The target is an acyl-CoA thioesterase from an Actinomycetota bacterium: MYVARVALRWSDMDALGHINNSEYLRYLEQARIEFLADAAAAGVRREAGLLVARHEVDYRKPMPYRREPVEIATWVDKIGTTSFTFGHEVIADEVVHARARTVIVCIDEQSRPTPVPTSLRKHLEGFTR

The starting binder is a nanobody: QVQLQESGGGLVQAGGSLRLSCAASGRTSGIIGMAWFRQTPGKEREFVAAIYFLNGLLLYADSVKGRLTISRGNAKNTVSLQMNVLKPDDTAVYYCAALSYERGVNKVYWGQGTQVTVSS

Predicted structure:
């Protein structure tokens, strides 16, 4: 399981006094950026484009603003031929505030689906749950 | 579409007090909170305090806790910053900010700032 820590902003609040639900996608994106940066540092080559095809988000408990970063747990739910799926949990103070799945499609230079590159596939297999 | 006007800046001796005010005008119906930031030359803008109007939540930076107090002003969409026991380190341009929720999007509006100078 991969864990990223993402800072909140005072401007992330909604009119109800909780973190705006749309901001959760920004936290997930930051976690994916960090995951892929660490993959590159571990030797995974950038052989394909990555395109987000789908997000599924369950908002479990409203999250008030807090000064401490939230934790984004990330794992690999499945690896297909041309796509893979991240699982995520957004965690603060041991409370799961949201659960999500993100489908990523590997694409070539013409934006067509292409097989998950071997080095990326091998790396992703280390984070399956 | 939202204009912010700060007032109340100036010179004050260390240990003194000053009260800043900020009023929002224009299309203010989406405003859900207001905040103060400050900036010294060569540094990034620093959060000072915020108030959220619906739930009354108050936030303060650690560096100002207990000395600076944000509160709602008497008029709608106004805030004040009461600044007590001022230190030379509090010298900065103080900016008002408003958080607006408009058509599903959060947007931040900024004032032009007011100078606070604390002499030793």
């Amino acid at each position: 399981m991969y864990v990223a820590r993402v800072a909140l902003r005072w401007s992330d609040m909604d009119a109800l006094g909780h973190i705006n639900n749309s901001e959760y996608l920004r936290y997930l994106e930051q976690a994916r950026i960090e995951f892929l940066a660490d993959a590159a540092a571990a030797g995974v080559r950038r052989e394909a484009g990555l395109l987000v095809a789908r997000h599924e988000v369950d908002y479990r408990k409203p999250m008030p603003y807090r000064r401490e970063p939230v934790e984004i747990a990330t794992w690999v739910d499945k690896i297909g031929t041309t796509s893979f799926t991240f699982g995520h949990e957004v965690i603060a103070d041991e409370v799961v505030h949201a659960r999500a799945r993100t489908v990523i499609v590997c694409i070539d230079e013409q934006s067509r689906p292409t097989p998950v590159p071997t080095s990326l596939r091998k790396h992703l297999e280390g984070f399956t749950r | 579409q939202v204009q912010l006007q700060e007032s109340g800046g100036g010179l004050v001796q260390a240990g003194g007090s000053l009260r800043l005010s900020c009023a929002a005008s224009g299309r203010t119906s989406g405003i859900i909170g207001m905040a103060w930031f400050r900036q010294t030359p060569g540094k990034e803008r620093e959060f000072v305090a915020a108030i959220y109007f619906l739930n009354g939540l108050l936030l303060y930076a650690d560096s100002v806790k207990g000395r600076l107090t944000i509160s709602r002003g008497n008029a709608k969409n106004t805030v004040s910053l009461q600044m007590n026991v001022l230190k030379p380190d509090d010298t900065a341009v103080y900016y008002c900010a408003a958080l607006s929720y408009e058509r599903g999007v959060n947007k931040v509006y900024w004032g032009q700032g007011t100078q606070v100078t604390v002499s030793s």

The target site comprises helical Trp10 to Asp12, loop residues Met13 to Gly17 and Asn20, and another loop around Tyr65. Target Trp10 lies among the binder's Ala35, Phe37, Phe47, Ala97, Leu99 and Val108. Numbering runs sequentially along each chain, not by an antibody scheme. All structures and binding outcomes here are computed predictions, not measurements. Each trial mutates the parent, the best design so far, which is replaced only when a variant outranks it.

## Trial 1: Ala35 and Leu99

What does A35V+L99M do? It is predicted to impair binding. In the parent, Ala35 in CDR1 and Leu99 in CDR3 both touch target Trp10, and Leu99 also meets Ser11. The variant cannot be placed reliably. Valine may crowd the tryptophan, or flexible methionine may fit less well.

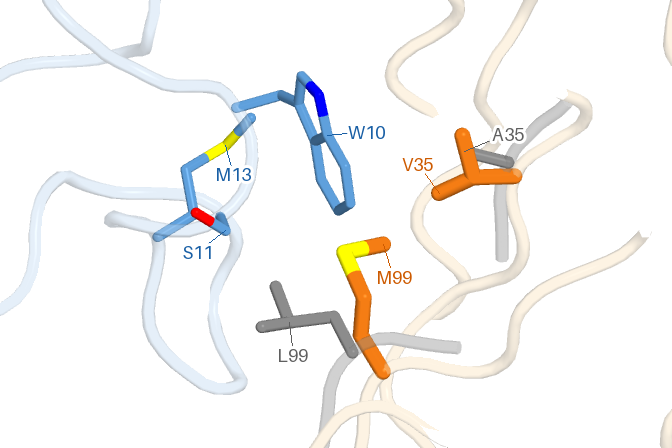
A35V+L99M is shown near target Trp10, Ser11 and Met13, with old side chains gray, new ones orange and target residues blue. Only one of the repeated predictions is pictured each time, with dashes for its possible hydrogen bonds; a bond that most other predictions lack is treated as absent in the text.

## Trial 2: Gly33 and Leu58

How does G33S+L58T compare? It ranks higher and becomes the parent. Gly33 in CDR1 has no stable contact, whereas serine touches target Trp10 and hydrogen-bonds to it. Position 58 in CDR2 makes no lasting contact either way, so serine is the likelier contributor. Elsewhere, binder Phe47 gains target Tyr65, while binder Asp62 loses its salt bridge to target Arg67.

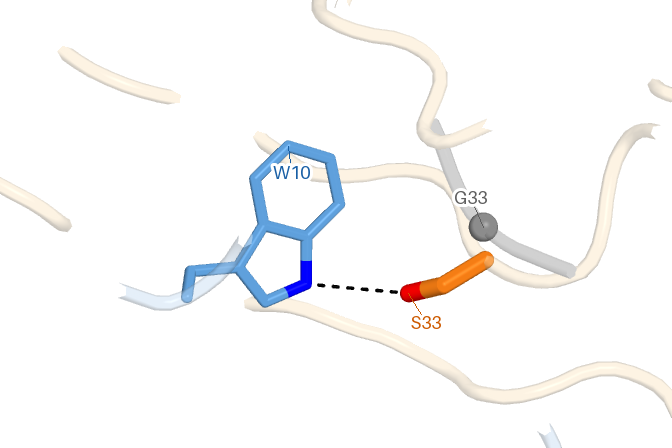
G33S appears beside target Trp10.

## Trial 3: Leu59 and Leu99

What about L59R+L99G? Predicted affinity is far lower, with no dependable binding geometry. The parent's Leu59 in CDR2 rests against target Tyr65, and Leu99 against target Trp10 and Ser11. Glycine removes a hydrophobic side chain and arginine adds a charge, but this trial cannot separate their effects.

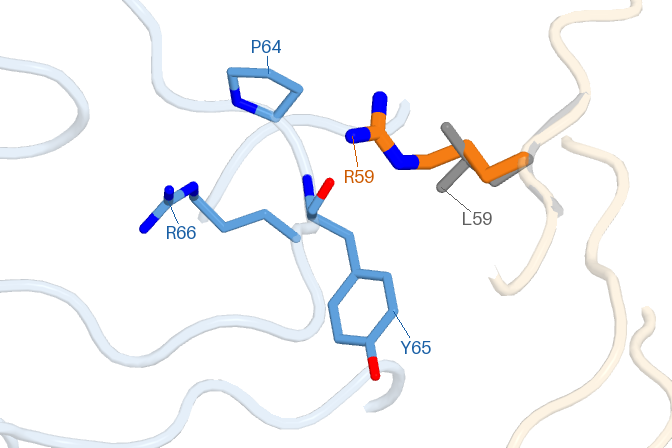
L59R is overlaid on the parent's pose near target Pro64, Tyr65 and Arg66.

## Trial 4: Tyr52 and Leu57

How does CDR2 respond to Y52E+L57I? The calculation strongly disfavors the pair. Tyr52 hydrogen-bonds to target Trp10 and touches Met13 and Gly17, the last also met by binder Leu57. The variant's placement is uncertain, plausibly because a carboxylate replaces an aromatic ring against a largely nonpolar patch.

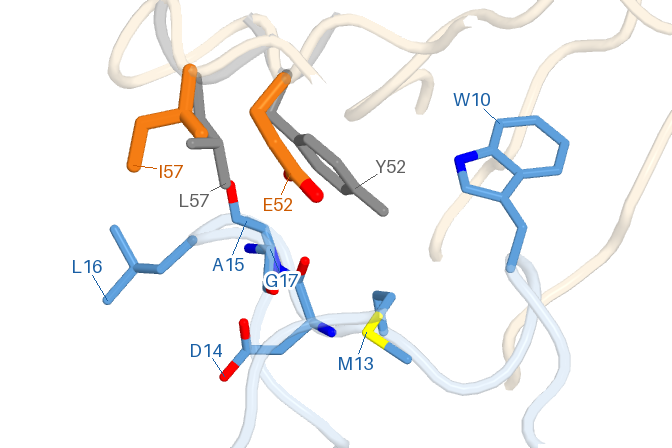
Y52E+L57I is laid onto the parent's pose by target Trp10, Met13 and Gly17.

## Trial 5: Ile32 and Ser33

And I32N+S33F, in CDR1? It is predicted to be very harmful, and no convincing complex emerges. Ile32 offers target Asp14 and Ala15 a nonpolar surface that asparagine lacks. Phenylalanine cannot reproduce Ser33's hydrogen bond to target Trp10 and may crowd it. Either could be responsible.

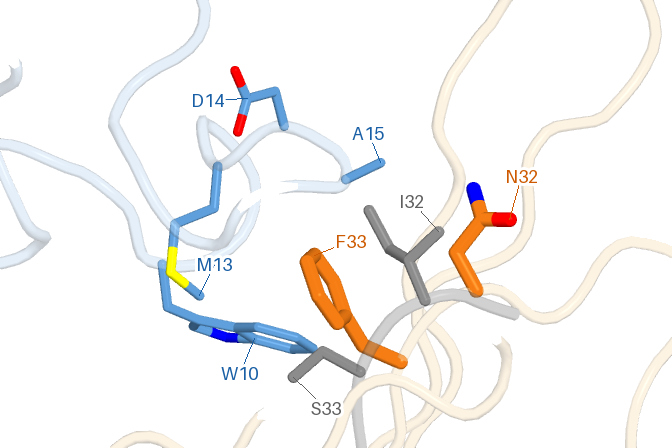
I32N+S33F is drawn with target Trp10, Asp14 and Ala15.

## Trial 6: Asn55 and Asn106

Where does N55F+N106L land? It ranks far lower. Both asparagines hydrogen-bond to the target backbone, Asn55 in CDR2 at Leu16, and Asn106 in CDR3 at Ser11 and Met13. Hydrocarbon side chains cannot make such bonds, which may explain why the variant has no clear placement.

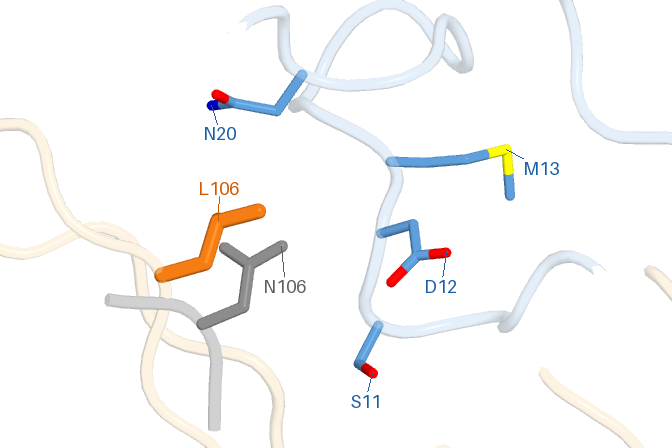
N106L is shown with target Ser11, Met13 and Asn20.

## Trial 7: Ala50 and Val108

What follows from A50W+V108F? Binding is predicted to be severely impaired, and the geometry is unresolved. In the parent, Ala50 in CDR2 touches target Trp10, and Val108 in CDR3 touches target Ser11. Large rings may overfill one or both spaces.

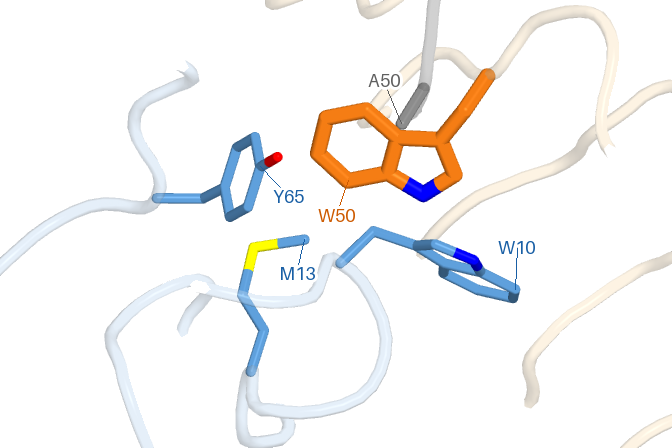
A50W appears with target Trp10, Met13 and Tyr65.

## Trial 8: Ala50 and Asn106

How does A50I+N106I fare? It is strongly disfavored by the calculation, which finds no trustworthy arrangement. Isoleucine at 50 adds branched bulk beside target Trp10, while at 106 it removes the amide suited to the backbone of target Ser11 and Met13. Both could contribute.

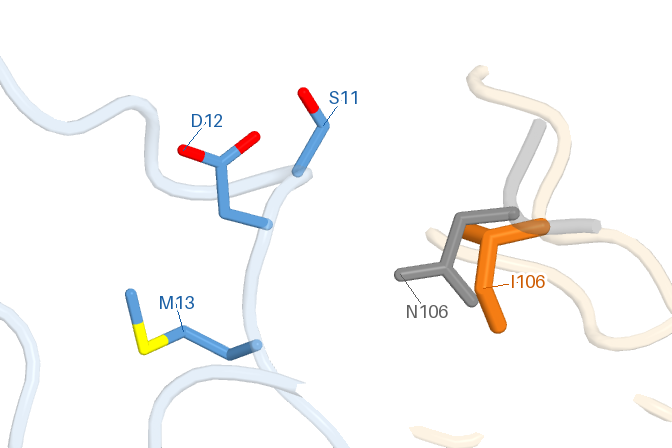
N106I is superimposed on the parent's pose beside target Ser11, Asp12 and Met13.

## Trial 9: Tyr52

What does Y52W do alone? It is predicted to improve binding greatly and is carried forward. Tyrosine's hydrogen bond to target Trp10 gives way to one with the backbone of Asp14. Tryptophan keeps contact with target Met13 and Gly17 and also lies against Trp10 and Ala15. Its broad indole, carrying an NH donor, seems well matched to this loop.

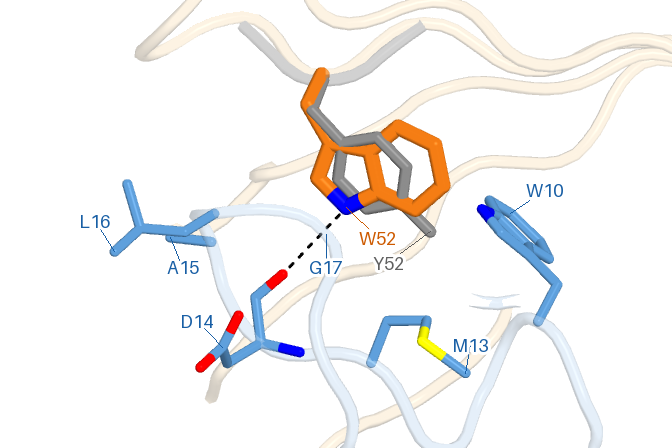
Y52W is shown with target Trp10 and Met13 through Gly17.

## Trial 10: Ala97 and Val108

What comes of A97I+V108I in CDR3? Predicted affinity is much lower. Position 97 still touches target Trp10, while position 108 shifts from Trp10 to Ser11, and binder Ala50 gains contact with Trp10. Extra bulk may unsettle the tryptophan, though these modest shifts hardly explain so large a drop.

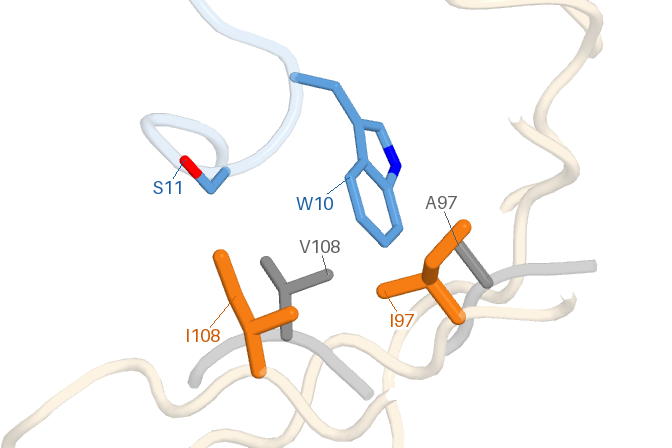
A97I+V108I is drawn beside target Trp10 and Ser11.

## Trial 11: Ala97

And A97Y by itself? This mutation is predicted to be very harmful. Alanine's methyl group meets target Trp10, but with tyrosine the binder cannot be positioned with confidence. Lack of room at 97 would fit both this result and the isoleucine variant.

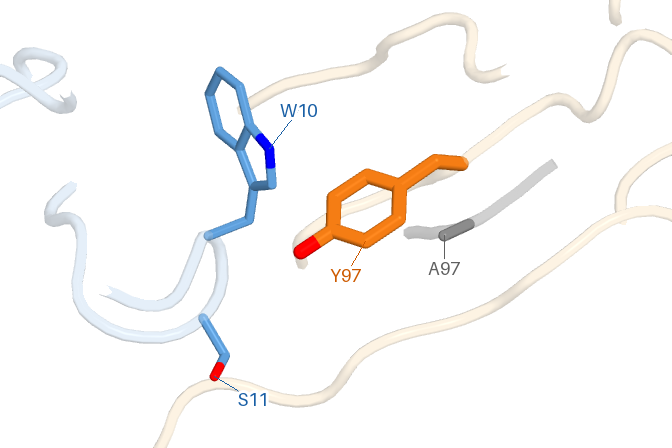
A97Y appears near target Trp10 and Ser11.

## Trial 12: Ala50

How does A50Q rank? Far lower than the parent. Ala50 now only grazes target Trp10. Glutamine makes fuller contact, but binder Ser33 loses its hydrogen bond to that tryptophan. The longer side chain probably disturbs the pocket, so an added contact need not be a gain.

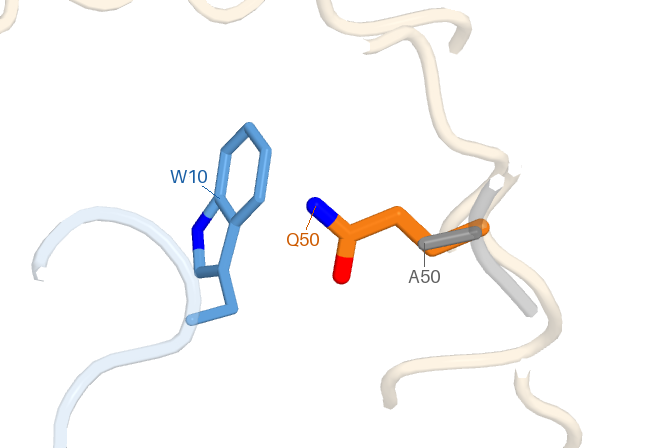
A50Q is shown next to target Trp10.

## Trial 13: Ser33

What happens with S33A? Predicted affinity is lower. Without the hydroxyl, position 33 loses its hydrogen bond to target Trp10 and scarcely reaches it. Binder Val108 also loses Trp10, while Ala50 gains it. This single mutation supports a role for serine in trial 2.

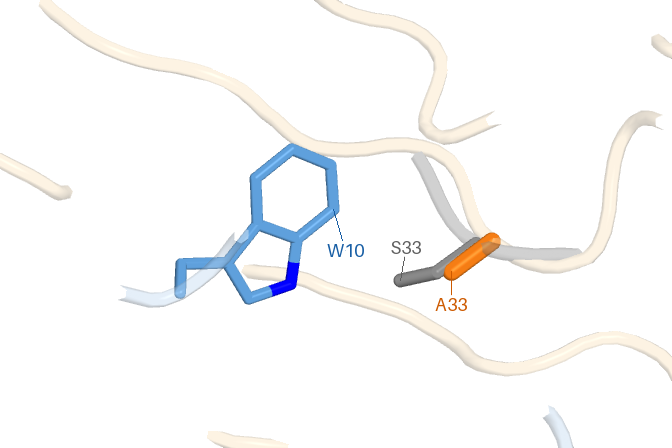
S33A is drawn with target Trp10.

## Trial 14: Ile32 and Asn55

What does the calculation make of I32E+N55Y? It strongly disfavors the pair. Glu32 keeps target Ala15 and hydrogen-bonds to its backbone, but loses isoleucine's contact with Asp14. Tyr55 leans on target Leu16 without asparagine's backbone bond. That lost bond, or negative charge near target Asp14, may be the cost.

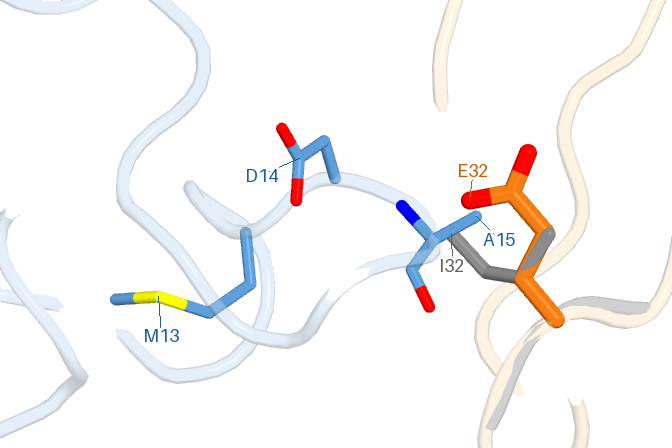
I32E appears with target Met13, Asp14 and Ala15.

## Trial 15: Leu57 and Leu59

Where does L57M+L59R land? It is predicted to be helpful and becomes the parent. Leu57 only brushes target Leu16 and Gly17, whereas methionine settles against Gly17. Arg59 preserves leucine's contact with target Tyr65 and adds a hydrogen bond to its backbone, as a long chain with a polar tip can. Neither mutation is isolated, but L99G now looks the likelier problem in trial 3.

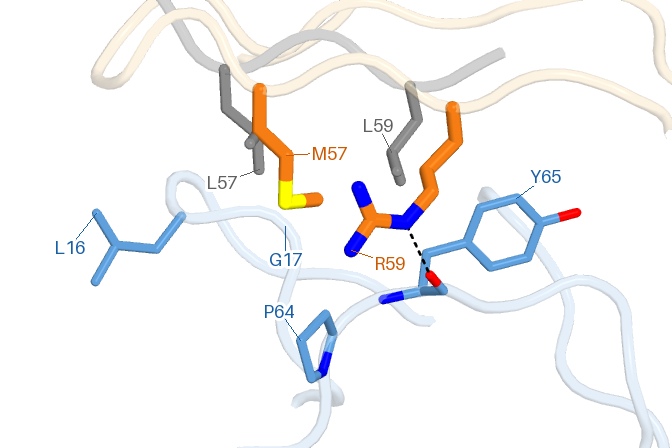
L57M+L59R is shown with target Leu16, Gly17, Pro64 and Tyr65.

## Trial 16: Asn106

How does N106Y fare alone? It is predicted to impair binding sharply, leaving no well-defined complex. Asparagine's compact amide reaches the backbone of target Ser11 and Met13. Tyrosine can hydrogen-bond too, but its hydroxyl probably sits too far out to substitute.

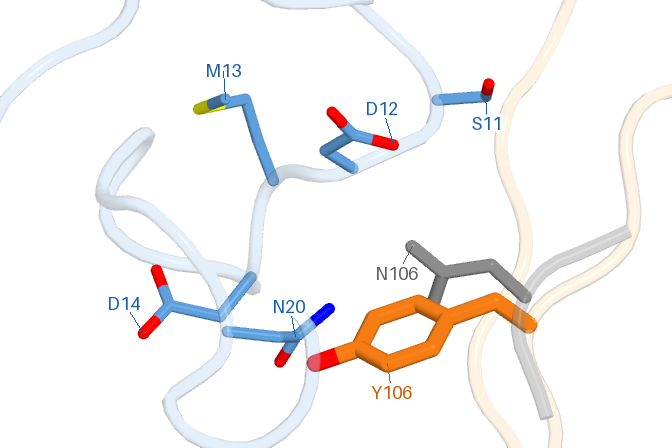
N106Y is overlaid on the parent's pose near target Ser11, Met13 and Asn20.

## Trial 17: Ile32 and Leu54

What about I32E+L54V? It ranks lower. Position 54 in CDR2 touches target Leu16 with either side chain. Glu32 again trades contact with target Asp14 for a backbone bond at Ala15. Charge repulsion fits both glutamate trials, although neither isolates it.

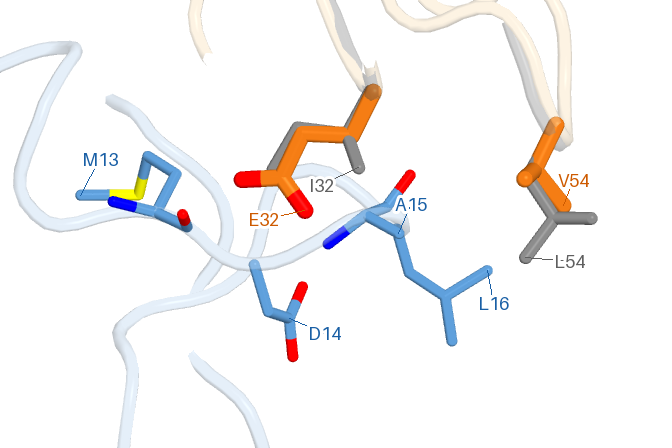
I32E+L54V is drawn beside target Asp14, Ala15 and Leu16.

## Trial 18: Met57 and Asn106

What does M57T+N106M do? Predicted affinity is far lower, and the binder's position is uncertain. Threonine may be too short to reach target Gly17 as Met57 does. Methionine at 106, like every replacement tried there, lacks the amide that bonds to the backbone of target Ser11 and Met13.

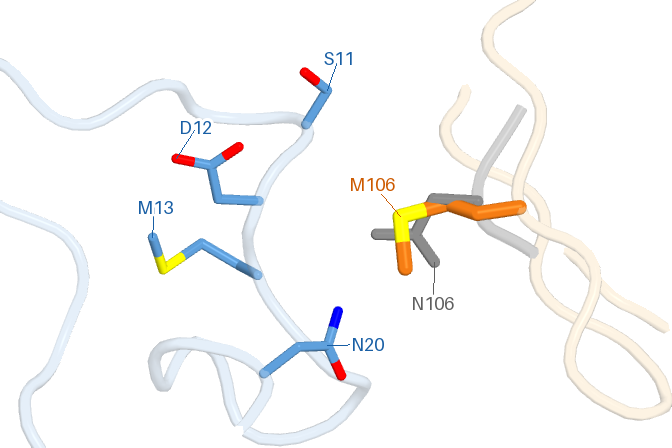
N106M is laid onto the parent's pose by target Ser11, Met13 and Asn20.

## The resulting design

Which design ranks highest overall? The one from trial 15, carrying G33S+Y52W+L57M+L58T+L59R. It ranks far above the start, and its predicted interface is moderately confident.

Its sequence is: QVQLQESGGGLVQAGGSLRLSCAASGRTSGIISMAWFRQTPGKEREFVAAIWFLNGMTRYADSVKGRLTISRGNAKNTVSLQMNVLKPDDTAVYYCAALSYERGVNKVYWGQGTQVTVSS

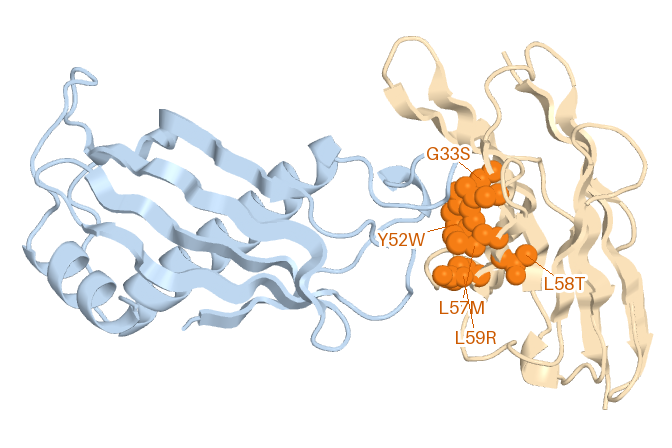
The whole final complex shows the target in pale blue, the binder in pale orange and the mutated side chains as orange spheres.

So what does this target want? The predictions favor a close-fitting pocket for its Trp10, with small Ala35 and Ala97, hydrophobic Phe37, Leu99 and Val108, a hydroxyl from Ser33, and a small neighbor at 50. They also favor hydrogen bonds to the target backbone: binder Trp52 to Asp14, Asn106 to Ser11 and Met13, and, on evidence from paired mutations only, Asn55 to Leu16 and Arg59 to Tyr65. The broad ring of Trp52 gives the clearest predicted gain, with nonpolar Ile32, Leu54 and Met57 lining the same target loop.

The predictions argue against enlarging binder positions 50 or 97, removing the hydroxyl at 33, or replacing the amide at 106. Less certainly, they disfavor stripping the side chain from 99 or placing an acid at 32, beside the target's Asp14.